Scientist: The target is an alphaproteobacterial (2Fe-2S)-binding protein: MSHTVVVQPSGISFEADSGETVMAAARRAGIKWPTVCGGHGECAVCFVELVDDDGLQPLTNPEKTVLGRSTNRPRHGGVLRMACQLRVDHDLEVWRIGIRPPKV

The starting nanobody, numbered sequentially, is: QVQLQESGGGLVQPGGSLRLSCAASGRISSILNSSWFRQAPGKEREFVAVAYWRNGTTFYADSVQGRFTVSRDDAKNTVYLQMNSLKPEDTAVYYCAIFIRISDTSRRFYWGQGTQVTVSS

Co-folded model of the target and the binder:
Amino acid sequence: MSHTVVVQPSGISFEADSGETVMAAARRAGIKWPTVCGGHGECAVCFVELVDDDGLQPLTNPEKTVLGRSTNRPRHGGVLRMACQLRVDHDLEVWRIGIRPPKV
Amino acid sequence: QVQLQESGGGLVQPGGSLRLSCAASGRISSILNSSWFRQAPGKEREFVAVAYWRNGTTFYADSVQGRFTVSRDDAKNTVYLQMNSLKPEDTAVYYCAIFIRISDTSRRFYWGQGTQVTVSS
């Protein structure tokens, strides 16, 4: 079963399989997602903000550690998650600047 | 299923106003947020505005801040974009995107088909 992830403010969307992380789904769709740790849950570079956080799974242990020490702050009154940790089990809207359409 | 009906576009002179509507119908428990995007010929689609229904928060693109206002009518499952002080550079096809809670376990994005707004003297 697949779900749609919509990225604000660009309006770019991509499909994620159930249980796939946001970052893995983006990469599979040809979208470059910012990271310095390669998605290993060791940095906060891949962060996203979700204003509608209804139905999200709890923070993972890497998220608790990395986001807890990060200087990133929500800009839209939502919660921060790491795209490499956030698994998709329903359609999601996430905020992240700098995301570009996939290459053809 | 859910259907979106966009309306309110058209031709207007610079400095004029339009109000776009996006009405959702069908099996809807609640609307979580609503967004407006626009796409001018030869340009990428760009964000215009978003409203979050749970906490009442709104955000606008810099280019429309102070001129455009999002609002809603919960009883009608309808969202609005009030566009004032329109400029020729606001000319575009405008799309609504609504994030809807269908049931306790189902949430879906729906996109409108777009409505043309033309600002021309």

All structures and binding effects here are computed, not measured.

The first variant combines S35→A and R101→Q. Binder S35, in CDR1, hydrogen-bonds to target Q8, and R101, in CDR3, forms a salt bridge with target D54. What happens?

Colleague: Predicted affinity is lower, and no reliable pose emerges. Alanine lacks the hydroxyl and glutamine the charge, so either loss could be responsible.

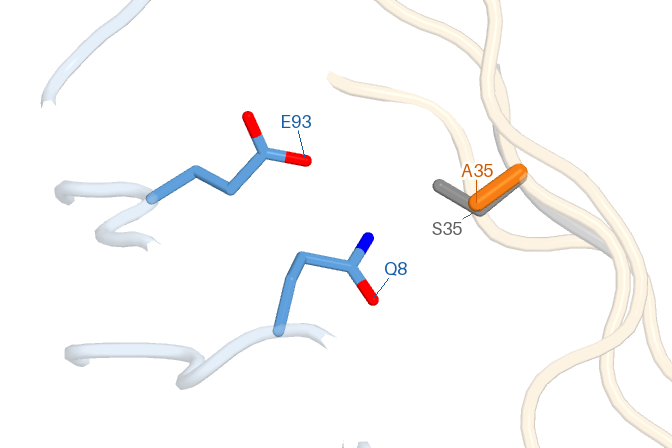
S35→A overlaid on the baseline pose near Q8 and E93, with the old side chain gray, the new one orange and target residues blue. Each close-up shows one of several predicted models, with close polar atoms joined by dashes; the text follows the consensus of the predictions, so the two can differ.

Scientist: What about F109→E? This CDR3 ring lies against target V6, D91, L92 and E93, while its backbone hydrogen-bonds to D91.

Colleague: The modelled interface deteriorates, leaving the binder's placement uncertain. Glutamate probably fails to cover the nonpolar V6 and L92, and brings negative charge beside two acids.

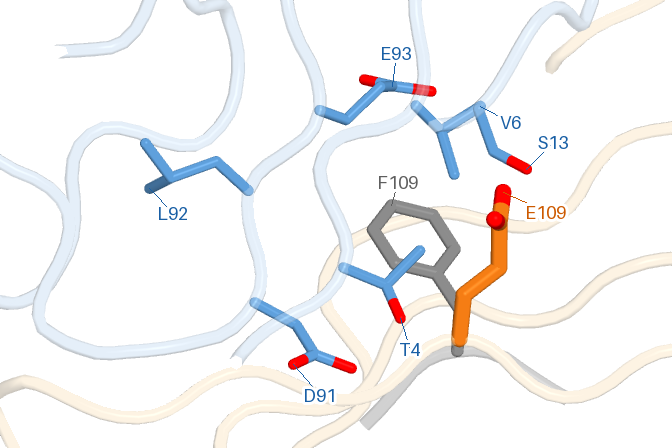
F109→E overlaid on the baseline pose near target V6, D91, L92 and E93.

Scientist: Binder Y52, in CDR2, rests on target V51, D52 and E93 and hydrogen-bonds to E93 and W95. How does Y52→D fare?

Colleague: It is predicted to impair binding, with no dependable pose. Aspartate is likely too short to replace those contacts, and its charge suits the acidic neighbors poorly.

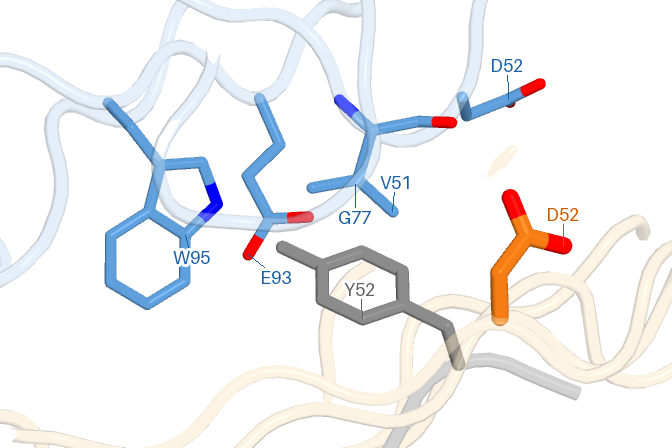
Y52→D with target V51, D52, E93 and W95.

Scientist: And Y52→L, an uncharged side chain facing the same residues?

Colleague: Predicted affinity is again lower and the pose unresolved. Charge therefore can't be the whole explanation, and the site seems to need tyrosine's ring, its hydroxyl or both.

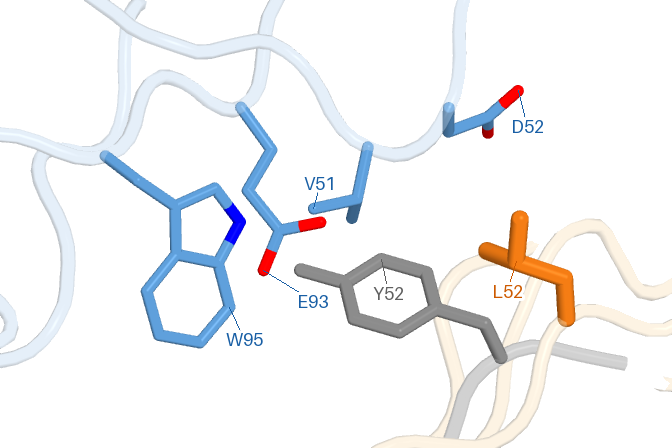
Y52→L with target V51, D52, E93 and W95.

Scientist: Suppose S35→A comes alone, changing the serine that bonds to target Q8.

Colleague: The modelled interface deteriorates, and the binder finds no clear placement. This swap is enough by itself, which suggests the hydroxyl helps the starting design and leaves the cost of R101→Q unknown.

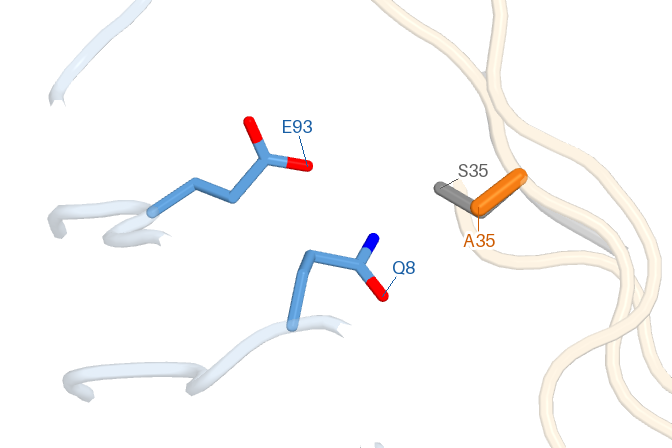
S35→A overlaid on the baseline pose near target Q8 and E93.

Scientist: Take R107→Y with F109→A, both in CDR3. R107 pairs with target D54 and leans on H90, while F109 covers V6 and D91 through E93.

Colleague: Together they are predicted to impair binding, and the pose is uncertain. Losing the positive charge or the broad phenylalanine ring could each explain it.

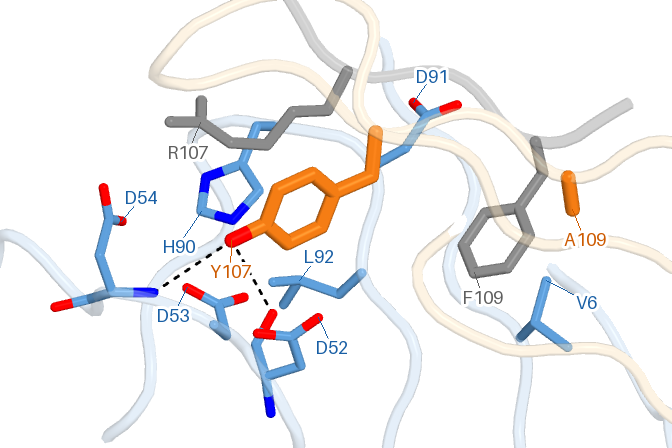
R107→Y and F109→A with target V6, D54, H90, D91 and L92.

Scientist: What do S35→I and F99→E do? The serine bonds to target Q8, and F99, in CDR3, sits against target D91 and L92.

Colleague: Predicted affinity is lower, with no convincing pose. Isoleucine, like alanine, has no hydroxyl, and glutamate would put an acid next to D91. Their separate effects aren't resolved.

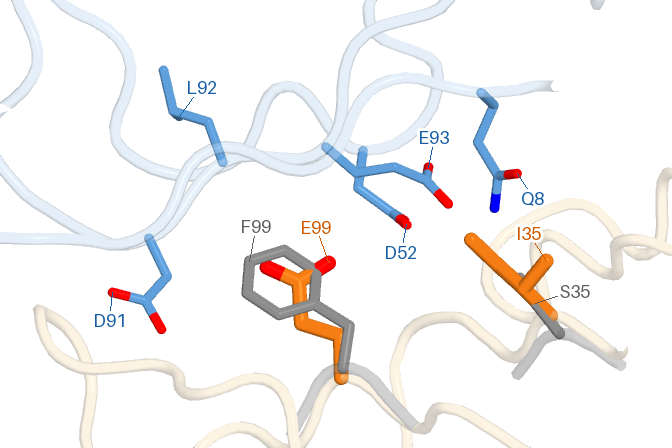
F99→E and S35→I overlaid on the baseline pose near target Q8, D91 and L92.

Scientist: Consider R54→L and R107→Y. Binder R54, in CDR2, makes a salt bridge with target D53, and R107 contacts target D54 and H90.

Colleague: The modelled interface deteriorates, with no trustworthy placement. Both swaps remove positive charge facing an acidic loop, a plausible cause. The starting design remains the baseline.

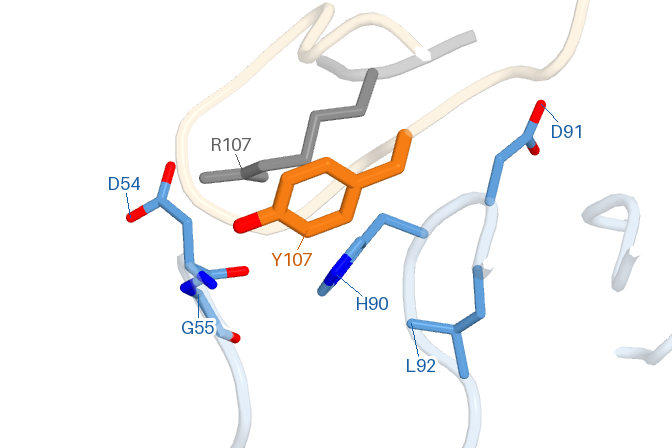
R107→Y overlaid on the baseline pose near target D54, H90 and D91.

Scientist: Binder R108, in CDR3, only grazes target M1 and D91. What does R108→K do?

Colleague: It is predicted to improve binding and becomes the baseline. Lysine forms a salt bridge with target D91, and binder R107 gains a backbone hydrogen bond to the backbone of D91. The shorter side chain may let the loop sit more snugly.

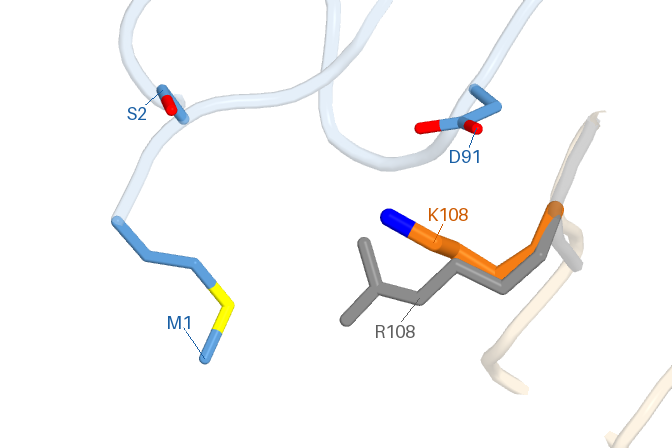
R108→K with target M1, S2 and D91.

Scientist: How does Y52→L behave on this baseline, where the tyrosine touches target V51 and hydrogen-bonds to E93 and W95?

Colleague: Predicted affinity is much lower, and no pose is well defined. K108 evidently doesn't compensate for losing the tyrosine.

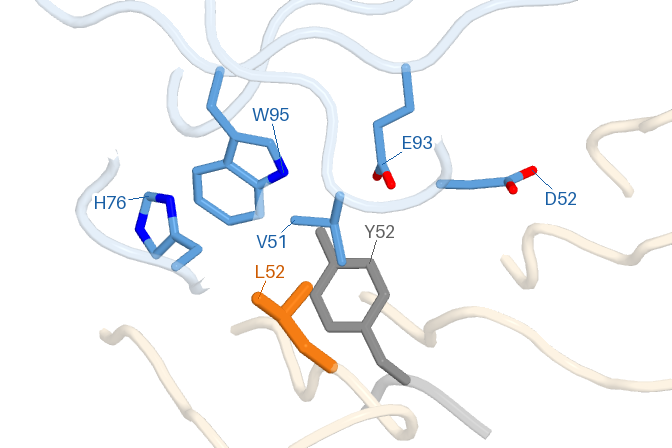
Y52→L with target V51, E93 and W95.

Scientist: And Y52→V with R101→N? They replace that same tyrosine and the arginine paired with target D54.

Colleague: The modelled interface deteriorates sharply, and the placement is unclear. Valine lacks the ring and hydroxyl, consistent with the other swaps there, but asparagine's lack of charge may contribute too.

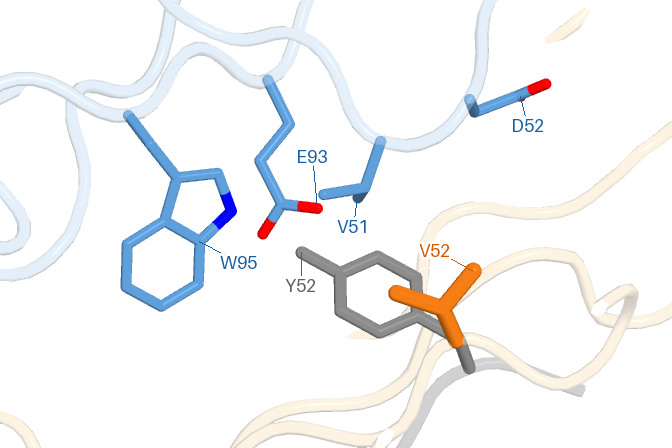
Y52→V with target V51, E93 and W95.

Scientist: Next are I28→T in CDR1 and W53→R in CDR2. Neither original residue consistently touches the target.

Colleague: Predicted affinity is much higher, and both swaps join the baseline. The new residues make no lasting contact either. Elsewhere, framework F37 gains contact with target V6, framework R45 hydrogen-bonds to target S13, and binder R54 bonds to the backbone of target G77. Altered loop shape or added positive charge near an acidic surface might help, but the contacts don't reveal the cause or which swap matters.

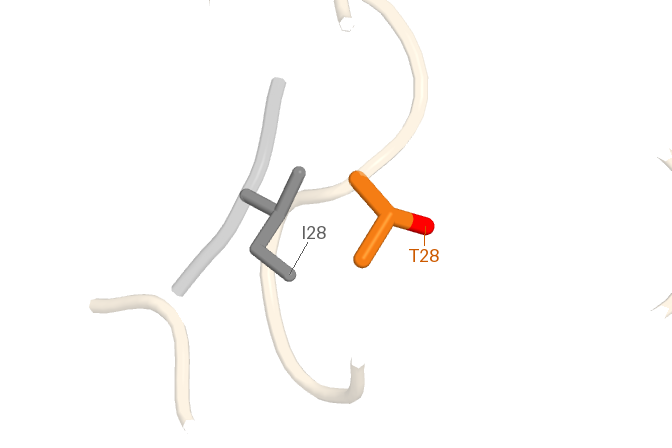
I28→T, with no target residue close enough to be drawn.

Scientist: Binder L32, in CDR1, lies against target D52. What about L32→Y?

Colleague: It is predicted to impair binding greatly. Tyrosine touches and hydrogen-bonds to target D54, while binder S35 and K108 pick up bonds to target Q8 and D91. However, framework F37, R45 and F47 lose their contacts with target V6, S13 and Q8, respectively. The larger ring may nudge the framework away.

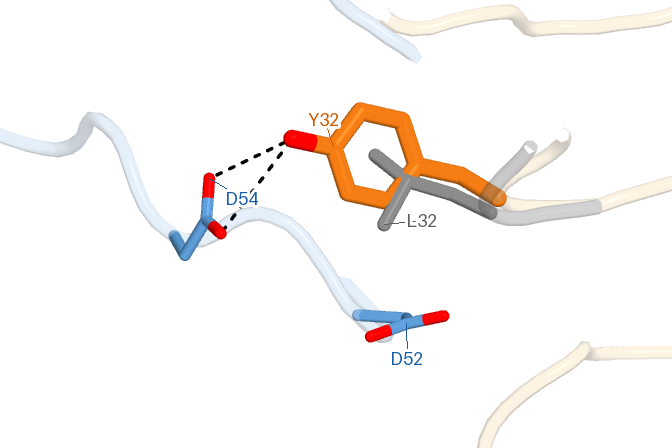
L32→Y with target D52 and D54.

Scientist: What of Y52→R with R54→Q? The tyrosine contacts target V51, E93 and W95, and R54 now pairs with target D52 and bonds to G77.

Colleague: The modelled interface deteriorates badly, and the pose shifts. R52 hydrogen-bonds to the backbones of target V51 and G77, while Q54 makes no lasting contact. Binder F37 moves from target V6 and G11 to P9 and W95. The new bonds apparently can't replace the tyrosine's contacts and the R54 salt bridge.

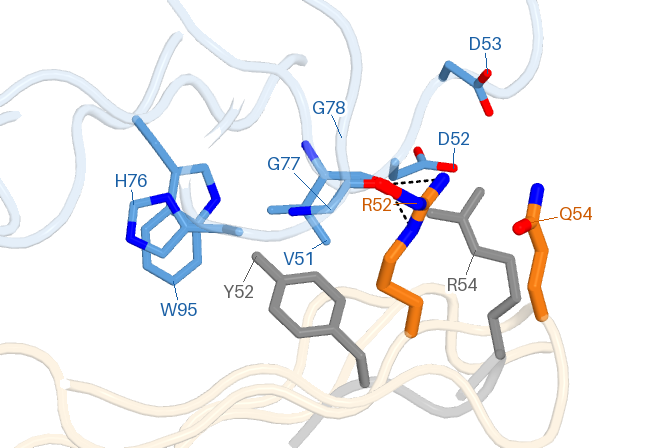
Y52→R and R54→Q with target V51, D52, G77 and W95.

Scientist: Now take R107→Y and K108→R. R107 pairs with target D54, touches L56 and H90, and bonds to the D91 backbone. K108 only brushes D91 in this baseline.

Colleague: Predicted affinity is far lower. Y107 keeps the H90 and D91 contacts, but trades the salt bridge for packing on target D54 and a bond to its backbone. R108 still just brushes D91. The lost charge is a likely cause, although this variant also undoes the favorable lysine swap.

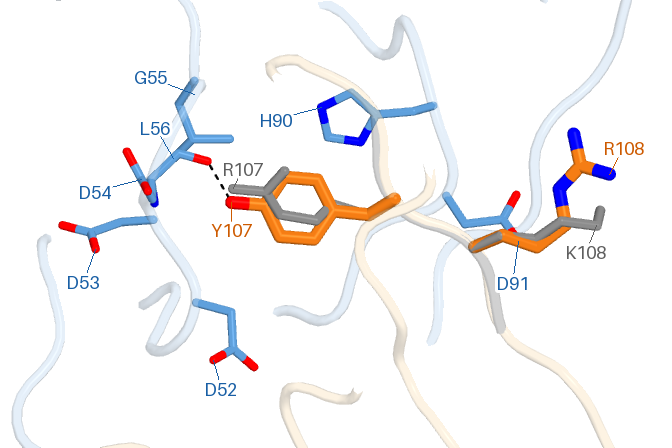
R107→Y and K108→R with target D54, L56, H90 and D91.

Scientist: How about F59→Y and T105→Y? F59, in CDR2, rests on target H76 and W95, and T105, in CDR3, only skims target L56 and H90.

Colleague: The modelled interface improves, so both are kept. Y59 retains the H76 and W95 contacts, and Y105 settles against L56. Binder F99 gains contact with target E93, while R54 loses its bond to target G77. Covering the nonpolar L56 may help, but neither swap is isolated.

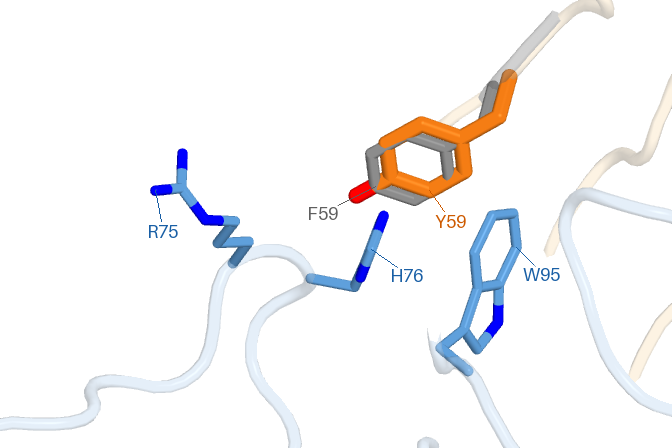
F59→Y with target R75, H76 and W95.

Scientist: Which design is best overall?

Colleague: That latest baseline, carrying I28→T, W53→R, F59→Y, T105→Y and R108→K. Its interface is confidently modelled, and its predicted affinity is much higher than at the start. Its sequence is: QVQLQESGGGLVQPGGSLRLSCAASGRTSSILNSSWFRQAPGKEREFVAVAYRRNGTTYYADSVQGRFTVSRDDAKNTVYLQMNSLKPEDTAVYYCAIFIRISDYSRKFYWGQGTQVTVSS

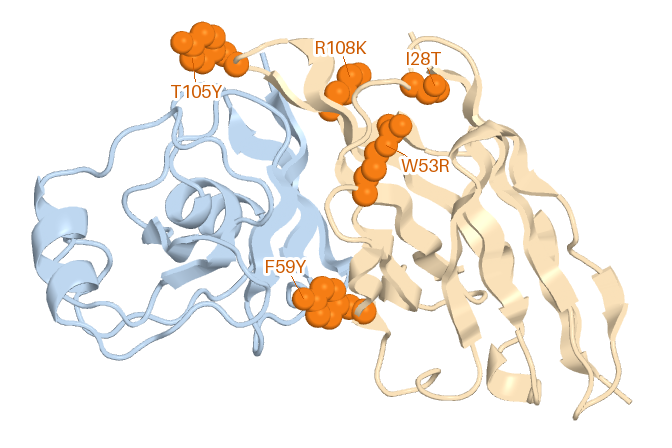
The final complex, with the target pale blue, the binder pale orange and side chains that differ from the start as orange spheres.

Scientist: What does this target want from a binder?

Colleague: The predictions favor aromatic cover on its strands and positive charge along its acidic loop. The clearest preferences are binder Y52, hydrogen-bonding to target E93 and W95, and F109, spanning target V6 and D91 through E93. Binder F37, F47, F99, Y59 and Y105 extend the cover. R54 and R107 pair with target D52 and D54, though the support for those arginines comes from combined swaps.

They also favor lysine at binder position 108, T28 together with R53, and serine at 35, although its bond to target Q8 isn't steady in the final model. They weigh against replacing Y52, putting acids beside target D91 and E93, removing the arginines facing the acidic loop, and placing tyrosine at binder position 32, where new hydrogen bonds come with lost framework contacts.